# Reshaping a nanobody against TATA-box-binding protein

A lone glutamate sits on a helix of TATA-box-binding protein (TBP), the only acidic residue in a binding site otherwise lined with lysines, neutral polar groups and hydrophobic side chains. TBP helps initiate transcription in eukaryotes, and here it is the target of a designed nanobody.

TBP sequence: MASESPLVAPIISPQVAIKPEPKIVPQVENVIATVNLCCKLDLKHIVSHARNAEYNPKKFSAVVMRIREPKSTALLYSSGKMICIGVKSEEQSHLAARKYARIIQKLGFEAKFRDYKIQNIVGSFDVQFPIRLEGLVIGHNQFCSYEPELFPGLVYHMIRPKIVLLIFVSGKIVITGAKCRSELQEAFNNIYPILKIYKK

Starting nanobody: QWQLVESGGGLVQAGGSLRLSCTASGFIFPFHMVGWYRQTAGNEREWVAFINLRGEPDYADSVKGRFTISRDNAKNTVYLQMNSLKPEDTAVYYCATIRVIGPFSISWGQGTPVTVSS

Folding the sequences together gives this model.
């Protein structure tokens, strides 16, 4: 039962009772990972014998390969370096990367799976209110820059976690530089009270 | 529209050092992973180094311990410090950016030649 109690006043009160219900959980948009297959790759051979592979060496020095499950893209370099992109979770990233390595093994290469590393997780959320970016940059100038002639969003360099947020007038936010999902949530939790101060 | 401009290449004796720069005009670098690649005559471009958005580097085995990649997001610039250079490091060096937000895309610089004489 909702109560008219003065829970807003005590600073030691549980936050649950006074929290608005902003059911906002950052969405993972992309996970970028790298892995070393530890063997030289013949890129022309790969593109000739694999489904859903593209190779145009005049434009790009890697084979672009795709699989449907998990839906993803791999960049395969002749050195055996692979970049796996386009998945929406850490678990899917690891699974997709292993599937690409298996495809390369089936093509006759002695591929190993070494030094798998998540390089970046991109997340997003929408606070569903417009934001006064000019006020935000003035009030938090040591963390951010806003040059609308160059880029329409405010760039916010958060210290903890060490990540970058792109904050748009519309209330749409992009979080980048995270290494795990919990950093996306921590970044949201830290920025959301600040954004509410600058609500239009 | 933005461009990548490499600089810092040249002729150097074996054992010497060079510092390459890759500067992006007009666009915010925090949205990109940046890598260096090199190409010798008659060969495909090979990957040399990446740096992620947190400034964490990764290197090809052939250059570990000799090359250092770094980024300065305020200047939209990525550097490749190349120490203890060997004649086999002779190549045209290219930087490339990989967009990590929105649709996947890769942009290349025009390349800067490096020659290491024995």
């Amino acid at each position: 039962m909702a109560s008219e109690s003065p829970l807003v006043a005590p600073i030691i009160s549980p936050q649950v009772a006074i929290k608005p219900e902003p059911k906002i959980v950052p969405q993972v948009e992309n996970v970028i990972a790298t892995v070393n297959l530890c063997c030289k790759l013949d890129l022309k051979h790969i593109v000739s014998h694999a489904r859903n592979a593209e190779y145009n060496p005049k434009k790009f020095s890697a084979v672009v390969m795709r699989i449907r499950e998990p839906k993803s893209t791999a960049l395969l370099y002749s050195s055996g370096k692979m970049i796996c992109i386009g998945v929406k979770s850490e678990e899917q990233s690891h699974l997709a990367a292993r599937k690409y390595a298996r495809i390369i093994q089936k093509l006759g290469f002695e591929a190993k799976f070494r030094d798998y590393k998540i390089q970046n997780i991109v997340g997003s959320f929408d606070v569903q209110f417009p934001i006064r970016l000019e006020g935000l940059v003035i009030g938090h100038n040591q963390f951010c820059s806003y040059e609308p002639e160059l880029f329409p969003g405010l760039v916010y360099h958060m210290i903890r976690p060490k990540i970058v947020l792109l904050i748009f007038v519309s209330g749409k936010i992009v979080i980048t530089g995270a290494k795990c999902r919990s950093e996306l949530q921590e970044a949201f939790n830290n920025i959301y009270p600040i954004l509410k101060i600058y609500k239009k | 529209q933005w461009q990548l401009v490499e600089s810092g290449g040249g002729l150097v004796q074996a054992g010497g050092s060079l510092r390459l720069s890759c500067t992006a005009s007009g666009f915010i670098f925090p949205f990109h992973m940046v890598g260096w690649y090199r190409q010798t005559a008659g060969n495909e471009r090979e990957w040399v180094a990446f740096i992620n958005l947190r400034g964490e580097p990764d290197y090809a085995d052939s250059v570990k311990g000799r090359f250092t990649i770094s980024r300065d997001n305020a200047k939209n610039t990525v550097y490749l410090q190349m120490n203890s250079l060997k004649p086999e490091d002779t190549a045209v060096y290219y930087c490339a950016t990989i967009r990590v937000i929105g649709p996947f895309s890769i942009s290349w610089g025009q390349g800067t030649p490096v020659t290491v004489s024995s």

None of these nanobodies has been made or assayed, so every structure and binding effect is a prediction. Each candidate makes one replacement in the parent, the best design so far. Replaced residues always belong to the nanobody, whose binding loops are CDR1, CDR2 and CDR3.

## 1. L53R

L53R, in CDR2, gives a large predicted loss. The parent's leucine rests against TBP's T176 and G177, whereas the arginine candidate cannot be placed reliably. Glycine leaves its backbone open to close packing, which a long, charged side chain probably suits poorly.

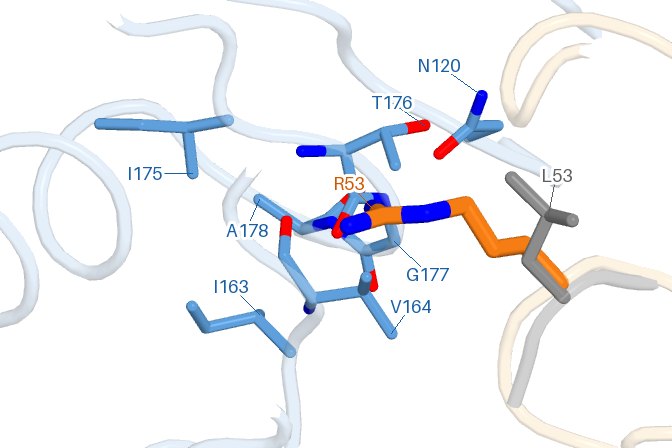
L53R laid onto the parent's pose near TBP's T176 and G177, with the old side chain gray, the new one orange and target residues blue. Here and below, any dashes link polar atoms that lie close in one sampled model; the description keeps to bonds found in a majority of the models.

## 2. V100T

With V100T in CDR3, the nanobody is predicted to bind more tightly. Valine touches TBP's strand residues I32 and V122, while threonine keeps only I32. Its similar shape and added hydroxyl may suit a partly polar surface, though the contacts alone don't explain the gain. This candidate becomes the parent.

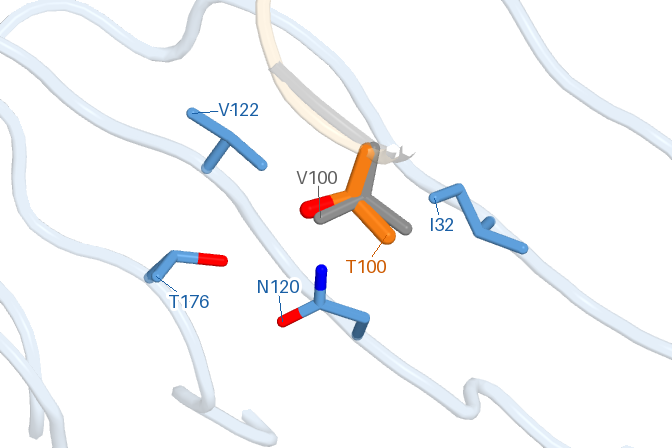
V100T beside TBP's I32, N120 and V122.

## 3. F31P

F31P, in CDR1, is predicted to be neutral. Phenylalanine lies against TBP's F151 and L166, and proline finds no lasting partner. Contacts appear elsewhere, including a hydrogen bond from the nanobody's T100 backbone to TBP's N30. These may compensate, or the ring may contribute little overall. The parent stays.

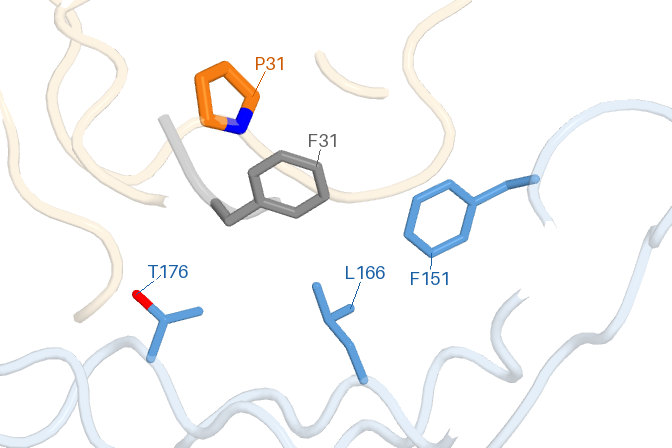
F31P with TBP's F151, L166 and T176.

## 4. P30S

Next door, P30S brings a predicted gain. Proline sits against TBP's H157 and V164, while serine only grazes these and V155. Meanwhile, the nanobody's R54 meets TBP's K162, and its T100 backbone hydrogen-bonds to TBP's N30. Removing proline's rigid ring may let the loops settle better. S30 is carried forward.

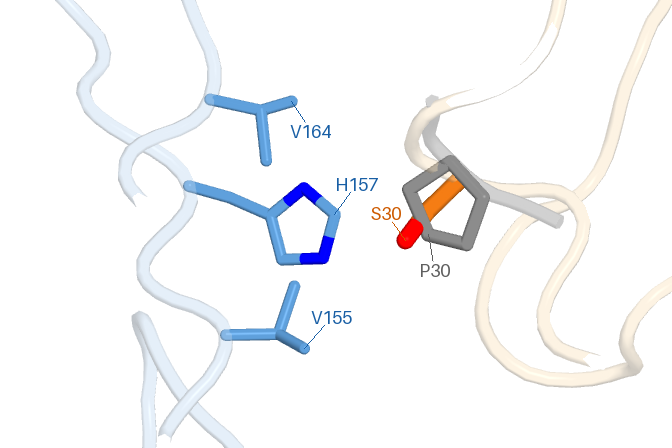
P30S near TBP's V155, H157 and V164.

## 5. S30R

S30R leaves predicted binding about the same. Reaching farther than serine, arginine leans on TBP's H157 and hydrogen-bonds to its S145. The nanobody's F27 also picks up contacts, but its W108 loses a hydrogen bond to the backbone of TBP's K59. The changes plausibly cancel, and serine stays.

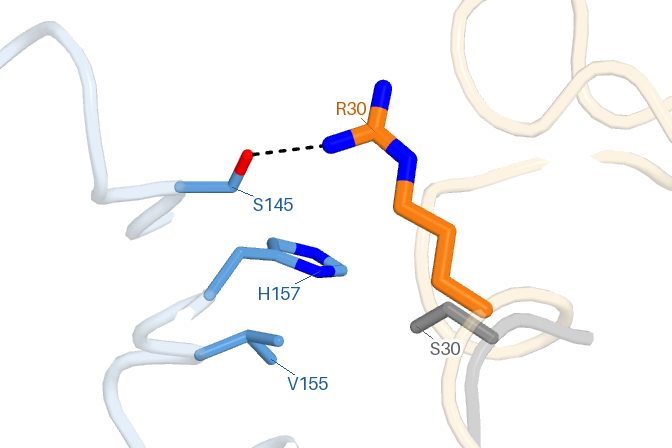
S30R alongside TBP's S145, V155 and H157.

## 6. F50Y

The CDR2 replacement F50Y is predicted to be deleterious. Phenylalanine just brushes TBP's K81, while tyrosine presses against it and hydrogen-bonds to TBP's T34 and Q119. The extra contacts don't account for a loss. One possibility is that burying the hydroxyl costs more in lost hydration than the new bonds repay.

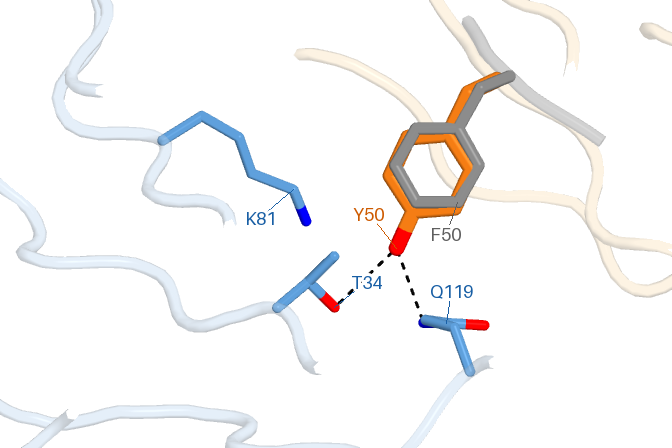
F50Y among TBP's T34, K81 and Q119.

## 7. R54Y

The R54Y candidate is predicted to bind far more weakly. In the parent, this CDR2 arginine forms a salt bridge with TBP's E183, the lone glutamate. It also hydrogen-bonds to the target backbone at K162 and G177 and lies along K162 and K179. Tyrosine lacks the charge and multiple donors that this network appears to need, and no dependable pose emerges.

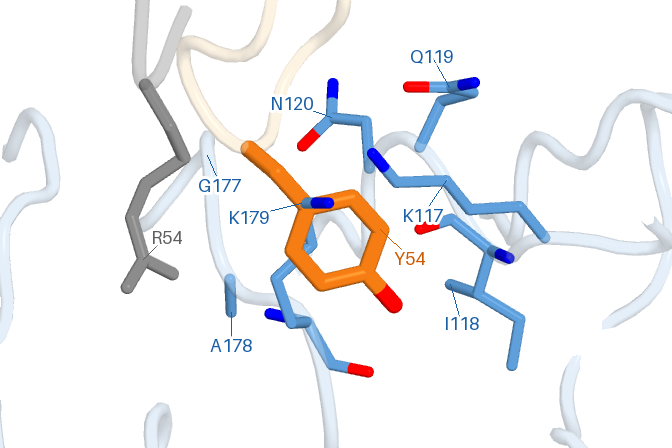
R54Y laid onto the parent's pose near TBP's G177, A178 and K179.

## 8. F31A

Back in CDR1, F31A is predicted to be beneficial. The ring's contacts with TBP's F151, V155 and L166 give way to a light touch on V164 and T176. Neighbors step in: the nanobody's I28 settles on TBP's V155, and its S30 hydrogen-bonds to TBP's H157.

Removing bulk may let the loop reseat. Proline also removes the ring, without a gain, perhaps because it restricts the backbone or because that candidate still has P30. A31 joins the parent.

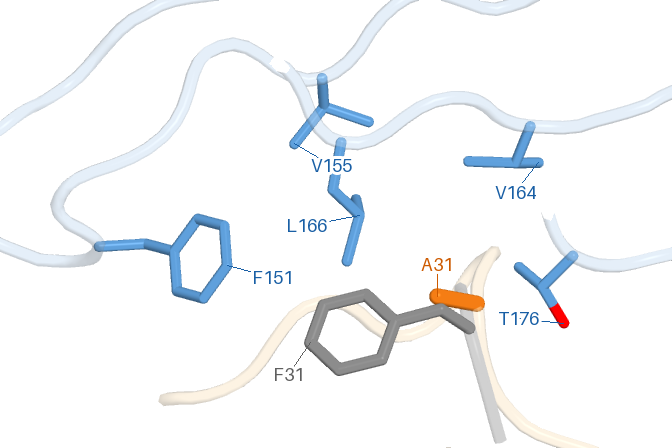
F31A with TBP's F151, V155, V164, L166 and T176.

## 9. D58Q

A large predicted loss follows D58Q in CDR2. Aspartate forms a salt bridge with TBP's K81, but neutral glutamine holds no consistent contact, and the nanobody shifts on the target. The charge pair seems to help fix its position.

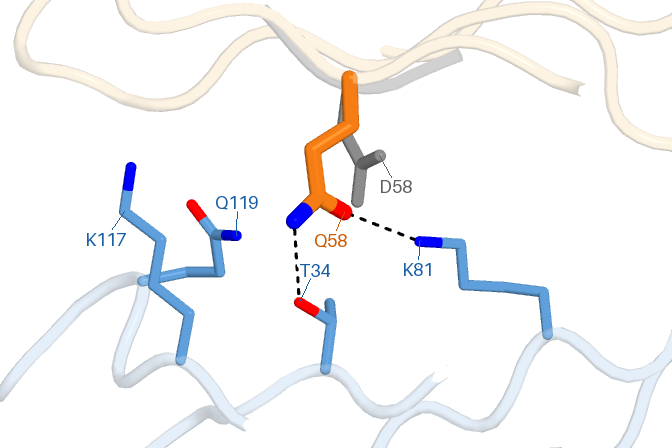
D58Q near TBP's K81, K117 and Q119.

## 10. D58L

D58L is predicted to be strongly deleterious. The bridge to TBP's K81 disappears, and the nanobody adopts a different pose, with leucine against TBP's P152 and F168. With both a polar and a hydrophobic replacement faring badly, the missing negative charge is the likely cause. D58 stays.

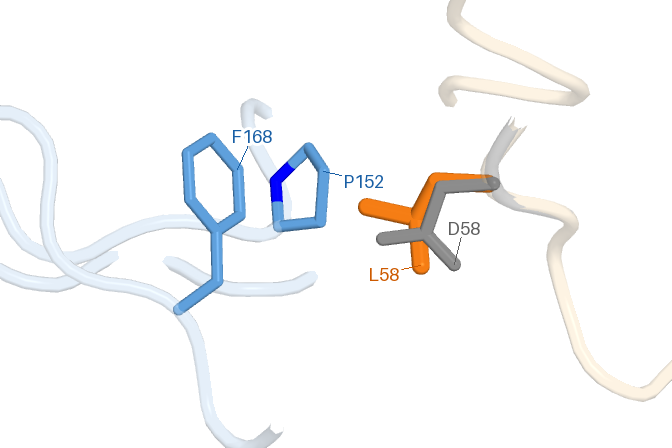
D58L beside TBP's P152 and F168, with the parent laid onto the new pose.

## 11. F104E

In CDR3, F104E is predicted to be neutral. Phenylalanine covers TBP's L75 and I85, while glutamate keeps only I85. Its methylene groups may supply enough packing while the charge stays in water, suggesting that the ring is dispensable. The parent keeps F104.

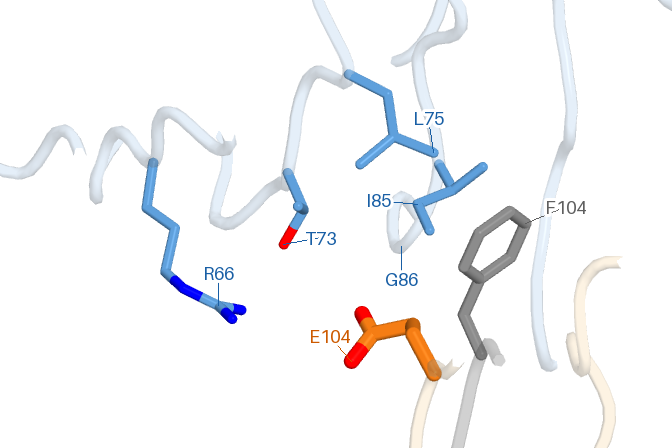
F104E near TBP's R66, L75 and I85.

## 12. S30T

With S30T, the nanobody is predicted to bind more weakly. In the current parent, serine both touches and hydrogen-bonds to TBP's H157. Threonine keeps the touch but loses the bond. Size alone is an unlikely cause, since an earlier parent tolerates arginine, but branching close to the backbone may turn the hydroxyl away.

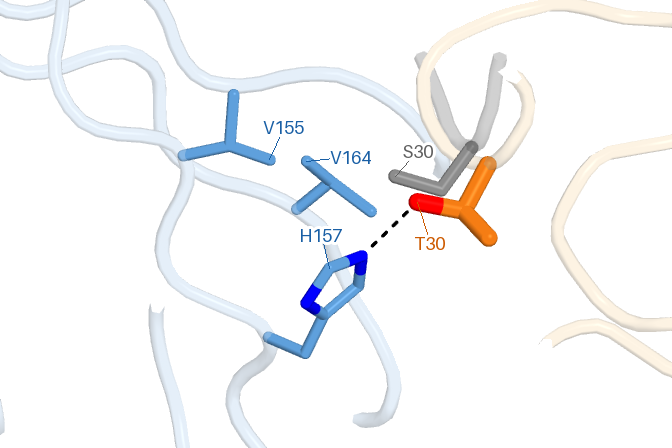
S30T beside TBP's V155, H157 and V164.

## 13. R54T

R54T produces a large predicted loss, and the model finds no reliable placement. Threonine is short and uncharged, so it probably cannot replace arginine's bridge to TBP's E183 or span the backbone sites at K162 and G177.

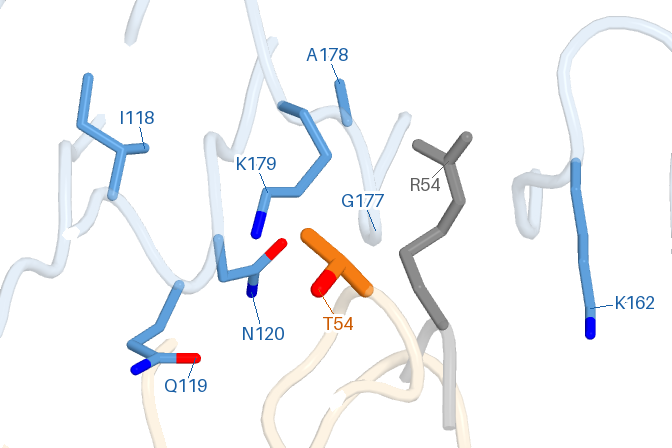
R54T laid onto the parent's pose near TBP's K162, G177 and K179.

## 14. R54D

Reversing the charge with R54D is predicted to weaken binding greatly. Aspartate forms a salt bridge with TBP's K179 and a backbone hydrogen bond with K162, but the links to TBP's E183 and G177 vanish and the pose moves. Pairing with a nearby lysine is apparently no substitute for arginine's network.

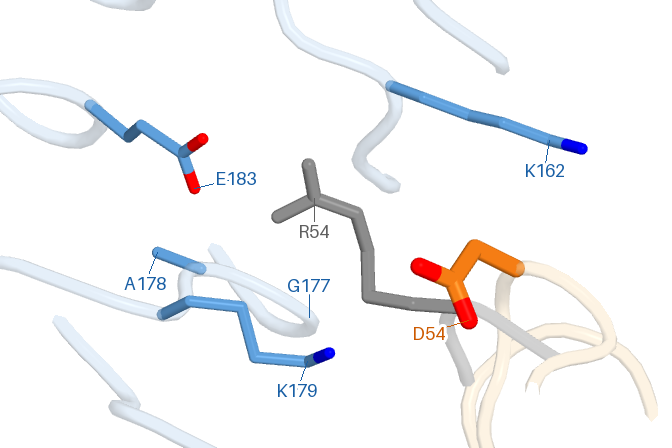
R54D among TBP's K162, G177, K179 and E183.

## 15. L53Y

For L53Y, the outcome is a large predicted loss. Tyrosine keeps leucine's contact with TBP's G177 and hydrogen-bonds to N120, but leaves T176. The nanobody also loses packing between its S30 and TBP's H157, and between its R54 and TBP's K162. Together with L53R, this suggests a spot unsuited to larger, more polar side chains.

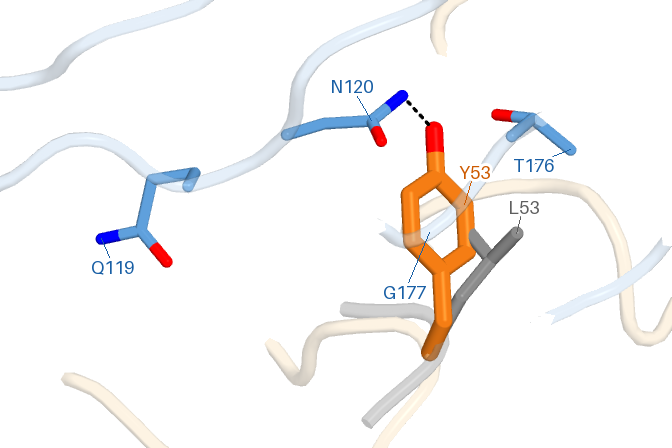
L53Y with TBP's N120, T176 and G177.

## 16. R54S

The R54S candidate is predicted to bind much more weakly. Like the tyrosine and threonine versions, it has no trustworthy pose. A small hydroxyl presumably cannot reproduce arginine's simultaneous hold on TBP's E183 and the nearby backbone, and R54 stays.

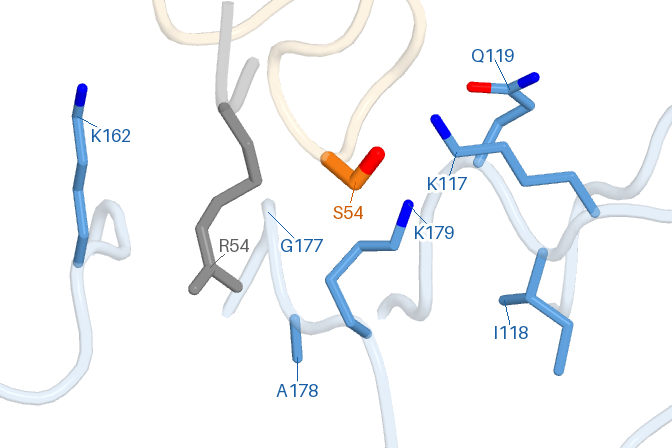
R54S laid onto the parent's pose near TBP's K162, G177 and K179.

## What TBP wants from a binder

The best design is candidate 8, which combines P30S, F31A and V100T. It is predicted to bind far more tightly than the starting nanobody, with a confidently modelled interface.

Final nanobody: QWQLVESGGGLVQAGGSLRLSCTASGFIFSAHMVGWYRQTAGNEREWVAFINLRGEPDYADSVKGRFTISRDNAKNTVYLQMNSLKPEDTAVYYCATIRTIGPFSISWGQGTPVTVSS

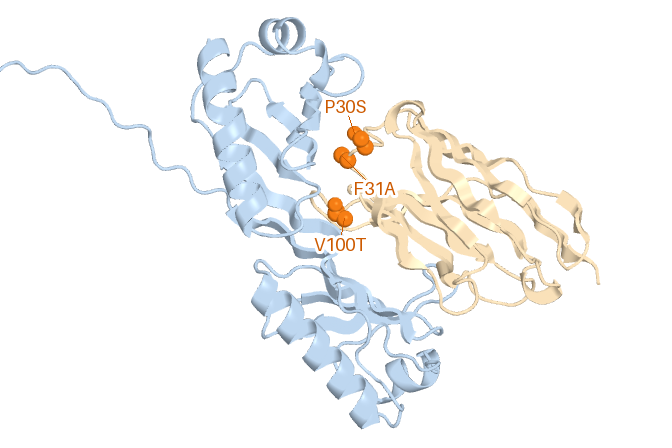
The final complex, with TBP pale blue, the nanobody pale orange and the side chains from P30S, F31A and V100T as orange spheres.

The predictions favor an interface anchored by CDR2. Position 54 calls for arginine, reaching TBP's E183 and the nearby backbone. Position 58 calls for a negative charge, here aspartate, opposite TBP's K81, and position 53 for a leucine-sized hydrophobe over TBP's T176 and G177. Every replacement tried at these positions brings a large predicted loss. At position 50, phenylalanine is preferred to tyrosine.

In CDR1, the predictions favor small side chains, with serine at 30 beside TBP's H157 and alanine at 31. In CDR3, they favor threonine at 100 against TBP's I32, while position 104 accepts phenylalanine or glutamate. The nanobody's E56 pairs with target lysines and its I101 and I106 supply hydrophobic packing, though no candidate tests them.

Avoid removing the charges at 54 and 58, enlarging 53, or placing proline or threonine at 30. Be wary, too, of a replacement whose main appeal is a new hydrogen bond: tyrosine adds such bonds at both 50 and 53, and each is a predicted loss.